The target is the FeoA domain-containing protein from Simiduia.

Target sequence: MTLDQLKIRQTARVVAINSNSQVLQSQCAQLGIAPGAPIEVMHKALGRGPMQAKVQGALYAIRPEDAANIEVALA

Starting nanobody binder, numbered sequentially like the target: QVQLQESGGGLVQAGGSLKLSCTASGLTSSITYLGWFRQIARKKREFVASIFIPGGNTNYLDSVKGRFIISRDDAKNTLYLQMNSLKPEDTAVYYCAASNLFLLPDSEEDYNYWGQGTQVTVSS

Predicted structure:
């Protein structure tokens, strides 16, 4: 499943970054969004606005289209 | 509390150079990008440049590529915009901004924190 499909209160671990974009791959790694990393969805906007995800204590805004490139597995 | 303060604006001749500074305080680990915007009259603020904080990757408005250079001094918590080969259409109020958006914030709505602005005027 992908990060945009994760529900509020569900915990998951990152499996893969499924994108040909080297920028997305590199920035994910630099923010600690890498295979095995725990990730939590803290807030999801109604509609298609950015969602809020917590990674290693930092809270990031992520657009749904970018979250769809982050494969996760429920813990 | 995130606070941003621009300086270095002024009057410059076309073809000249100017370097803007933005001092930042209260930046949290959630801030992923710092950037520069500009505003002409009552229009929306236009994206100029951004820098990704952990990795330093930069992005630019097409019309400023090769002329403007965004950079950061981590030790001083200061963001810079080196503006070269200035044109009259670069005349604007320039704003420093910060975002927690994970990837490529390039519009006014993508930035959470803003400075007060500094005027840049390029005469022909």
């Amino acid at each position: 499943m992908t990060l945009d499909q994760l529900k509020i209160r569900q915990t998951a671990r990152v499996v893969a970054i499924n994108s040909n974009s080297q920028v997305l791959q590199s920035q994910c790694a630099q923010l600690g969004i890498a295979p095995g990393a725990p990730i939590e969805v803290m807030h999801k906007a109604l509609g298609r606005g950015p969602m809020q995800a917590k990674v290693q204590g930092a809270l990031y805004a992520i657009r749904p289209e970018d979250a769809a490139n982050i494969e996760v597995a429920l813990a | 509390q995130v606070q941003l303060q621009e300086s270095g604006g002024g009057l410059v001749q076309a073809g000249g150079s100017l370097k803007l500074s933005c001092t930042a305080s209260g930046l949290t680990s959630s801030i992923t990008y710092l950037g520069w915007f500009r505003q002409i009259a009552r229009k929306k603020r236009e994206f100029v440049a951004s820098i990704f904080i952990p990795g330093g990757n930069t992005n630019y408005l097409d019309s400023v590529k090769g002329r403007f250079i965004i950079s950061r001094d981590d030790a001083k918590n200061t963001l810079y915009l080196q503006m070269n080969s200035l044109k009259p259409e670069d005349t604007a109020v320039y704003y420093c901004a910060a975002s927690n958006l994970f990837l490529l914030p390039d519009s006014e709505e993508d930035y959470n924190y803003w400075g007060q602005g500094t005027q840049v005027t390029v005469s022909s």

All structures and binding outcomes here were estimated by computation, and none has been measured.

## Round 1: L104P

L104P was likely a large setback for predicted binding. In the starting design, L104 in the binder's CDR3 loop made a backbone hydrogen bond to the target's R63. With proline there, the complex could not be modelled reliably. Proline has no backbone NH and restricts the shape of the chain, so it may have disturbed the geometry that bond required.

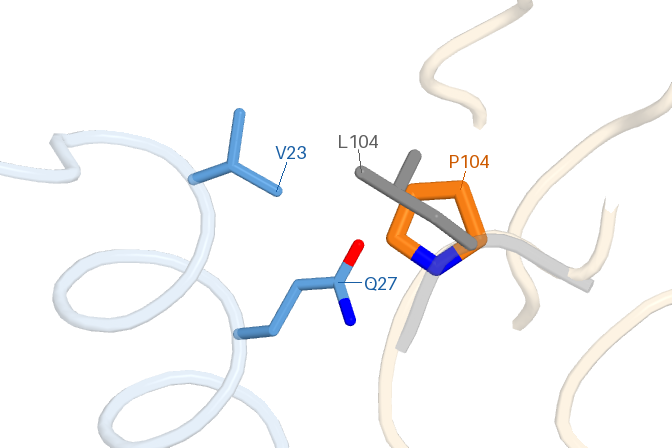
L104P near the target's V23 and Q27, with the old side chain in gray, the new one in orange and target residues in blue. The close-ups each come from a single predicted structure, whose polar contacts are dashed; only those that persist from model to model count as bonds in the text.

## Round 2: F102S

The F102S variant was predicted to bind far more weakly than the running best, still the starting design. The ring of F102, in CDR3, had rested against the target's L24, C28, L31, I62 and D66, while its backbone hydrogen-bonded to Q27 and to the backbone of A61. The serine variant had no dependable binding mode. A small, polar side chain probably left this mostly hydrophobic patch uncovered.

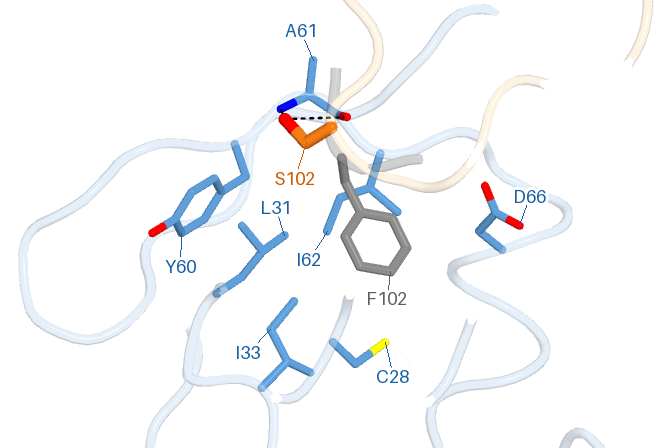
F102S among the target's C28, L31, I33, Y60, A61, I62 and D66.

## Round 3: S30L

Modelled with the target, S30L seemed a much weaker binder. S30, in CDR1, had lain against the target's L59 and hydrogen-bonded to its backbone. With leucine, the binder's placement became uncertain. Leucine might look like a natural partner for L59, but it has no hydroxyl for that bond and may have been too bulky for so close an approach.

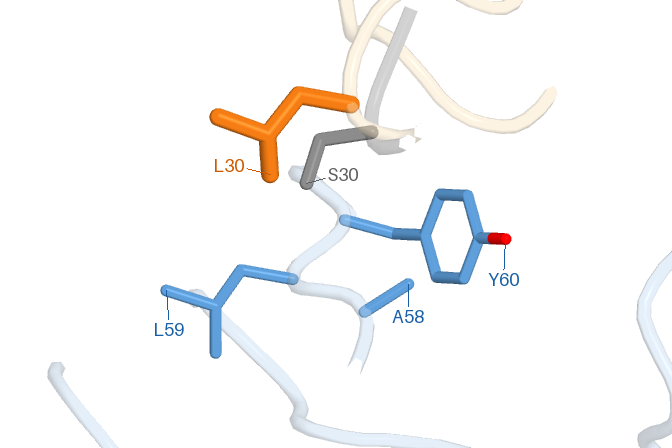
S30L beside the target's A58, L59 and Y60.

## Round 4: S29W

In short, S29W was a predicted setback. S29, in CDR1, had only grazed the target's A58 and Y60, and tryptophan merely brushed Y60. Elsewhere, the binder's F102 lost contact with the target's D66. The large ring found no real surface to cover and may have nudged the binder out of position.

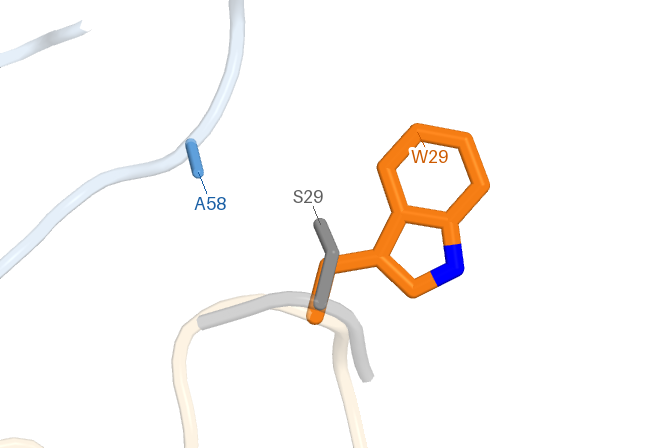
S29W near the target's A58.

## Round 5: P54R

After P54R, predicted binding was essentially unchanged. P54, in CDR2, had made only glancing contact with the target's Q30 and L31. Arginine reached further, hydrogen-bonding to the backbone of Q30 and leaning on L31. The cost of ordering a long, flexible side chain may have offset these gains, and the swap was not kept.

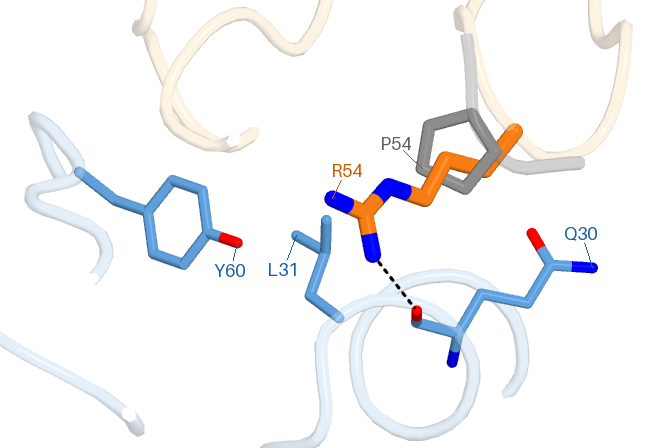
P54R with the target's Q30, L31 and Y60.

## Round 6: F102I

With F102I, predicted binding improved greatly. Isoleucine gave up the phenylalanine's contacts with the target's L24, C28 and D66, kept L31 and I62, and added Y60. The backbone hydrogen bonds to Q27 and A61 survived. Its CDR3 neighbours also gained: N100 now lay against the target's Y60 and A61, and L101 against I62.

Read alongside F102S, this suggests that the site needed a hydrophobic side chain, and that a compact, branched one let the loop settle more closely than a ring did. The F102I design became the running best.

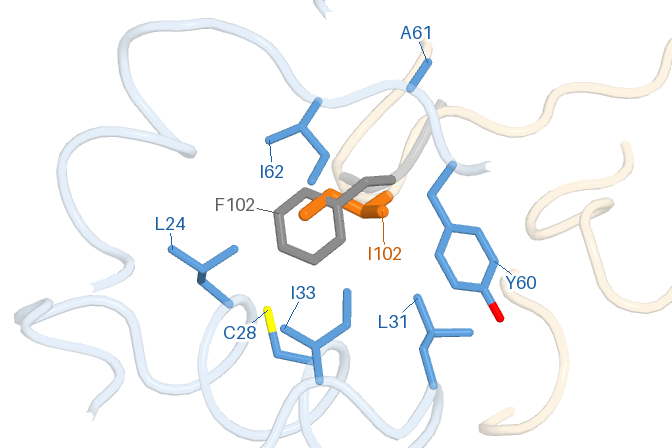
F102I among the target's L24, C28, L31, I33, Y60, A61 and I62.

## Round 7: F52R

F52R was likely a step backward in the model. F52, in CDR2, had covered Q27, Q30 and L31 on a target helix, whereas arginine touched only Q27. In CDR1, S30 lost its packing against the target's L59, and Y33 lost its hydrogen bond to Q27. A flexible, charged chain apparently could not replace the broad face of the ring, which may also have helped hold CDR1 in place.

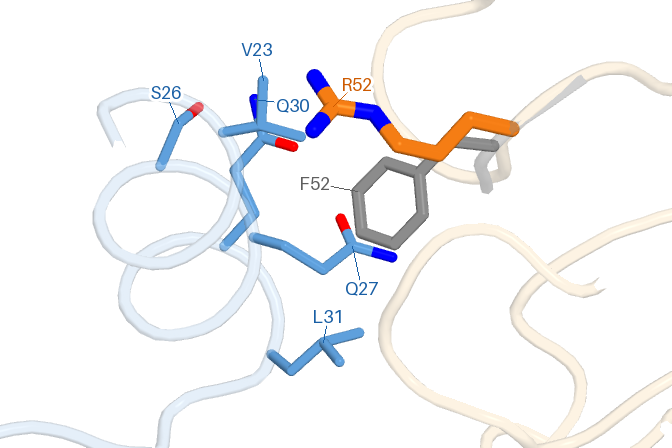
F52R beside the target's V23, S26, Q27, Q30 and L31.

## Round 8: P105Q

For P105Q, computed binding fell far below that of the running best. P105, in CDR3, had hardly reached the target's R63. Glutamine made fuller contact with it, and the binder's P54 gained contact with the target's L31. However, L104 lost its backbone hydrogen bond to R63, and N100 came away from the target's Y60. The proline's value probably lay in shaping the loop for its neighbours.

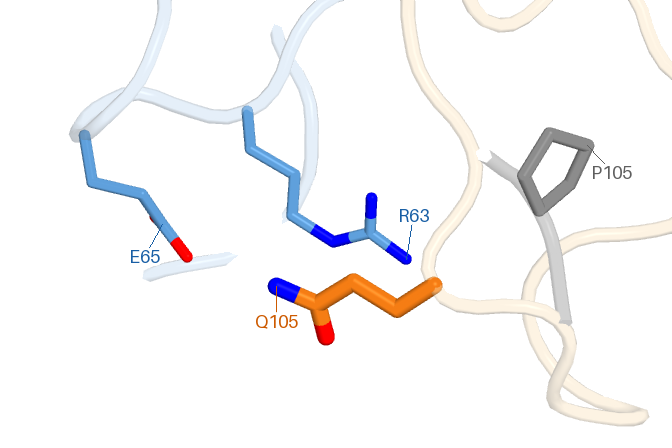
P105Q near the target's R63 and E65, with the old binder laid onto the new pose.

## Round 9: N57H

In the modelled complex, N57H appeared to bind much more weakly. N57, in CDR2, had hydrogen-bonded to the target's Q27, but histidine made no consistent contact with the target. Histidine can also form hydrogen bonds, yet its larger ring presents them in different directions and may not have fitted the spacing that suited the small amide.

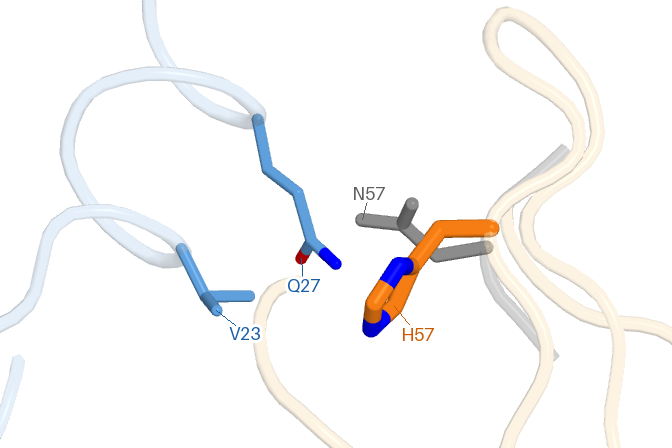
N57H near the target's V23 and Q27.

## Round 10: D110S

The prediction for D110S came down to a severe setback. D110, in CDR3, had formed a salt bridge with the target's R63, and the serine variant could not be placed on the target with confidence. Serine is short and uncharged, so the result suggests that pairing a negative charge with R63 helped anchor the binder.

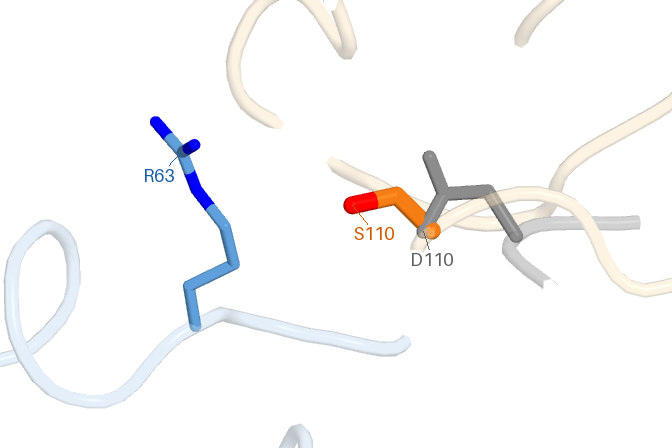
D110S with the target's R63.

## Round 11: F52L

Predicted binding after F52L was sharply reduced. Like arginine before it, leucine at this CDR2 position kept contact with the target's Q27 but lost Q30 and L31. Hydrophobic character alone therefore seemed insufficient, and the reach and flat shape of phenylalanine probably mattered.

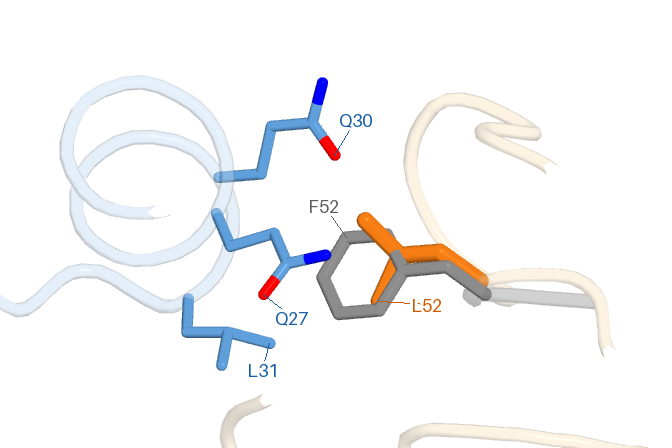
F52L beside the target's Q27, Q30 and L31.

## Round 12: D110E

As for D110E, computed binding improved. Glutamate preserved the salt bridge to the target's R63, and over in CDR2 the backbone of G55 gained a hydrogen bond to the target's Q30. The extra methylene may have let the charges pair while the rest of the binder sat more comfortably. The swap was carried forward, giving a running best of F102I/D110E.

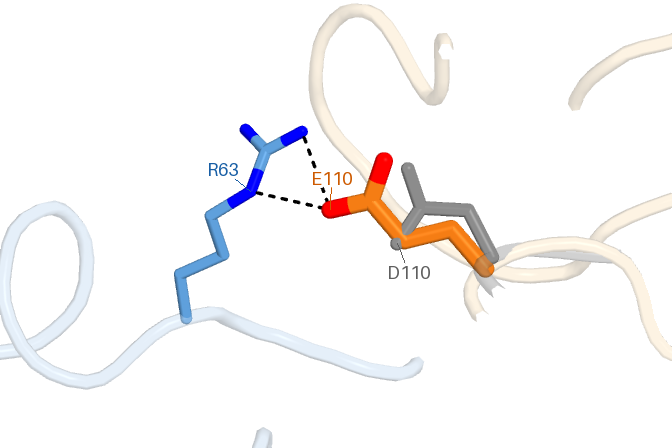
D110E with the target's R63.

## Round 13: L103T

L103T was likely a wash for predicted binding. L103, in CDR3, had rested on the target's V23 and L24, with a backbone hydrogen bond to R63. Threonine lost V23, kept the other interactions and added hydrogen bonds to R63 and D66. The binder's I102 also reached the target's I33. The polar gains seem to have roughly balanced the lost hydrophobic contact, and leucine stayed.

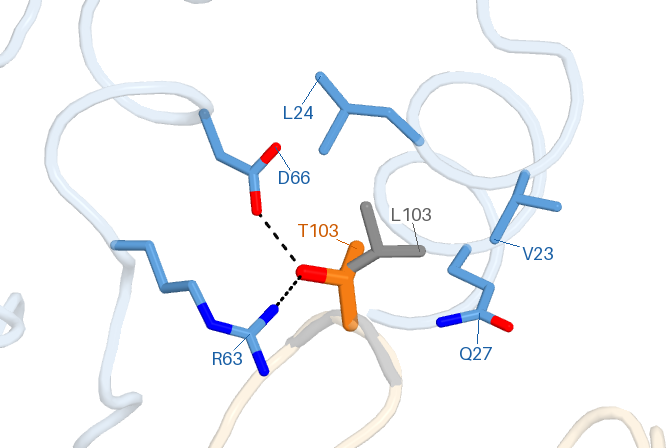
L103T among the target's V23, L24, Q27, R63 and D66.

## Round 14: G55T

The G55T variant was expected to bind on a par with the running best. The backbone hydrogen bond from G55, in CDR2, to the target's Q30 gave way to threonine resting against that same residue. The binder's L103 also gained contact with the target's Q27. This looked like an even exchange, and glycine was retained.

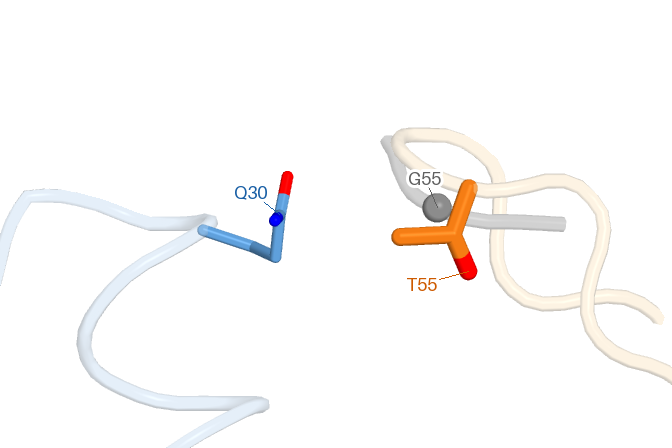
G55T beside the target's Q30.

## Round 15: L103W

Modelled on the target, L103W seemed a weaker binder. Tryptophan kept leucine's contacts with the target's V23, L24 and R63 and extended to Q27 and D66. The losses came elsewhere: the binder's S30 no longer lay against L59, and hydrogen bonds from G55 to the target's Q30 and from N100 to the target's Q52 disappeared. Fitting the wide double ring may have shifted the binder, costing more across the interface than it gained locally.

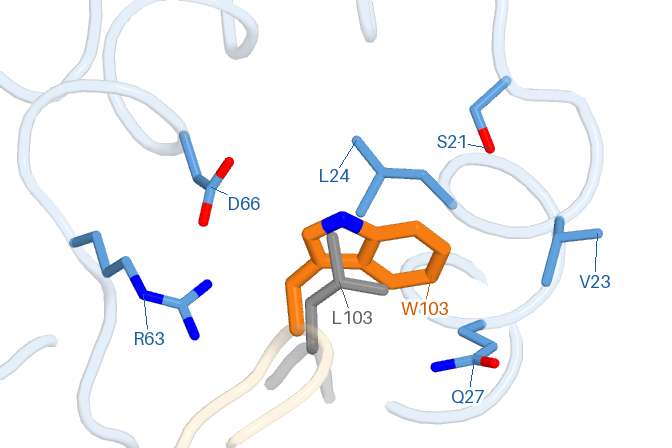
L103W among the target's S21, V23, L24, Q27, R63 and D66.

## Round 16: F52M

F52M amounted to a large predicted setback. Methionine touched only the target's Q27, leaving Q30 and L31 behind. As with arginine, the binder's S30 lost its packing against L59, and Y33 its hydrogen bond to Q27. Charged, branched and flexible nonpolar replacements had all lost the same part of the helix, which pointed to the aromatic ring as the useful feature.

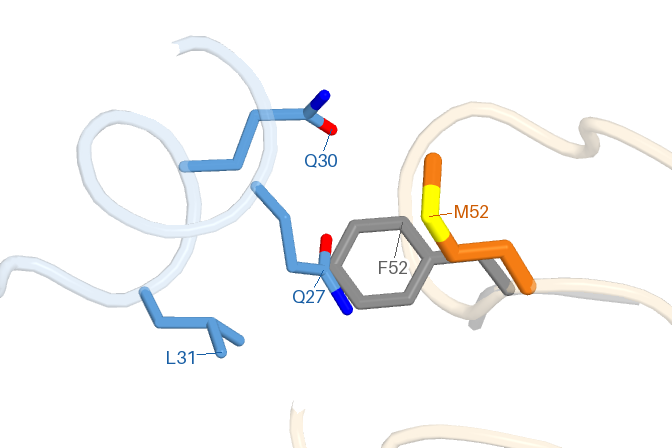
F52M beside the target's Q27, Q30 and L31.

## Round 17: L103Y

After L103Y, binding was tentatively predicted to be unchanged. Tyrosine kept the contacts with the target's V23 and L24 and the backbone hydrogen bond to R63, and added a hydrogen bond to S21. This position could apparently hold a ring narrower than tryptophan's. The added bond brought no clear benefit, perhaps because water could serve those polar groups equally well, and the swap was not kept.

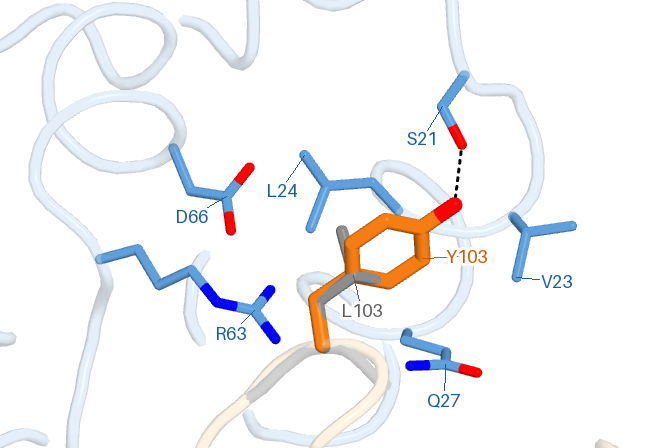
L103Y among the target's S21, V23, L24, Q27, R63 and D66.

## Round 18: T32E

With T32E, predicted binding suffered heavily. Glutamate touched the same target residues as T32 had from CDR1, namely L31 and Y60. In CDR3, L103 gained contact with the target's D66, but N100 lost its packing against Y60 and A61, and I102 lost its backbone hydrogen bond to Q27. A longer, charged side chain on this largely nonpolar surface probably disturbed the seating of the adjacent loop.

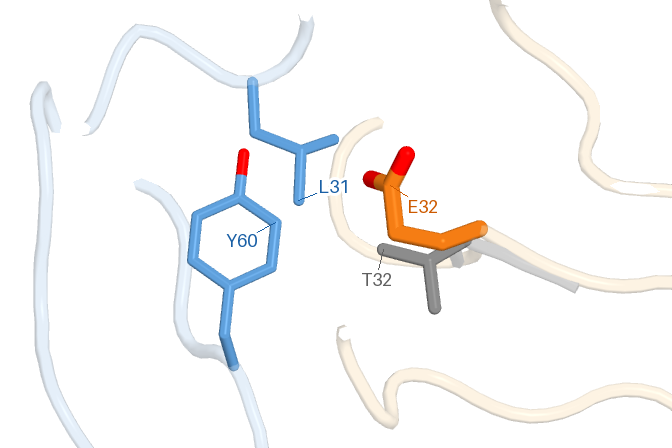
T32E against the target's L31 and Y60.

## What the predictions favor

The best design overall was F102I/D110E, with a confidently modelled interface and much better predicted binding than the start.

Final sequence: QVQLQESGGGLVQAGGSLKLSCTASGLTSSITYLGWFRQIARKKREFVASIFIPGGNTNYLDSVKGRFIISRDDAKNTLYLQMNSLKPEDTAVYYCAASNLILLPDSEEEYNYWGQGTQVTVSS

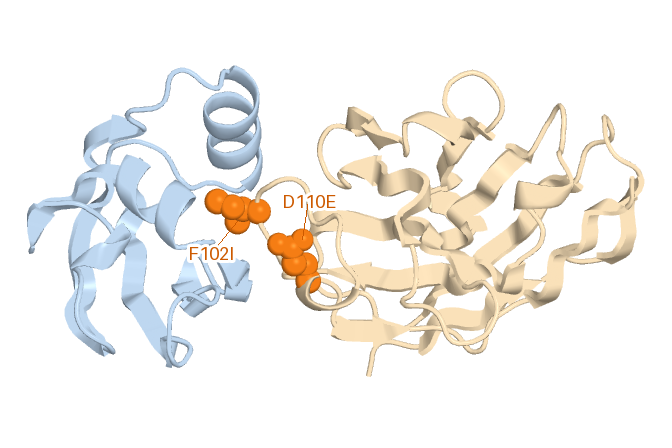
The whole final complex, with the target in pale blue, the binder in pale orange and the side chains changed from the start as orange spheres.

The predictions favored a binder whose CDR3 lay along the target's L59 to R63 stretch, with binder residues 100 and 102 bonding to the backbone of A61 and L101 covering P50, A61, I62 and R63. Position 102 was best served by a compact hydrophobe, isoleucine, against the target's L31, Y60 and I62. The target's R63 called for an acid at binder position 110, preferably glutamate, and for backbone hydrogen bonds from positions 103 and 104, apparently supported by proline at 105.

On the target's helix, the predictions favored phenylalanine at binder position 52 across Q27, Q30 and L31, with Y33 and N57 as polar partners for Q27. In CDR1, they favored small, uncharged residues: serine at 30 for the target's L59 backbone, and threonine at 32 against L31 and Y60. Binder positions 54, 55 and 103 accepted some variation without predicted gain.

The swaps to avoid were those that removed the ring at 52, the hydrophobe at 102 or the charge at 110, put proline at 104 or took it from 105, enlarged 30 or 57, charged 32, or placed tryptophan at 29 or 103. Extra contacts at a swapped residue counted for little when the rest of the modelled interface loosened.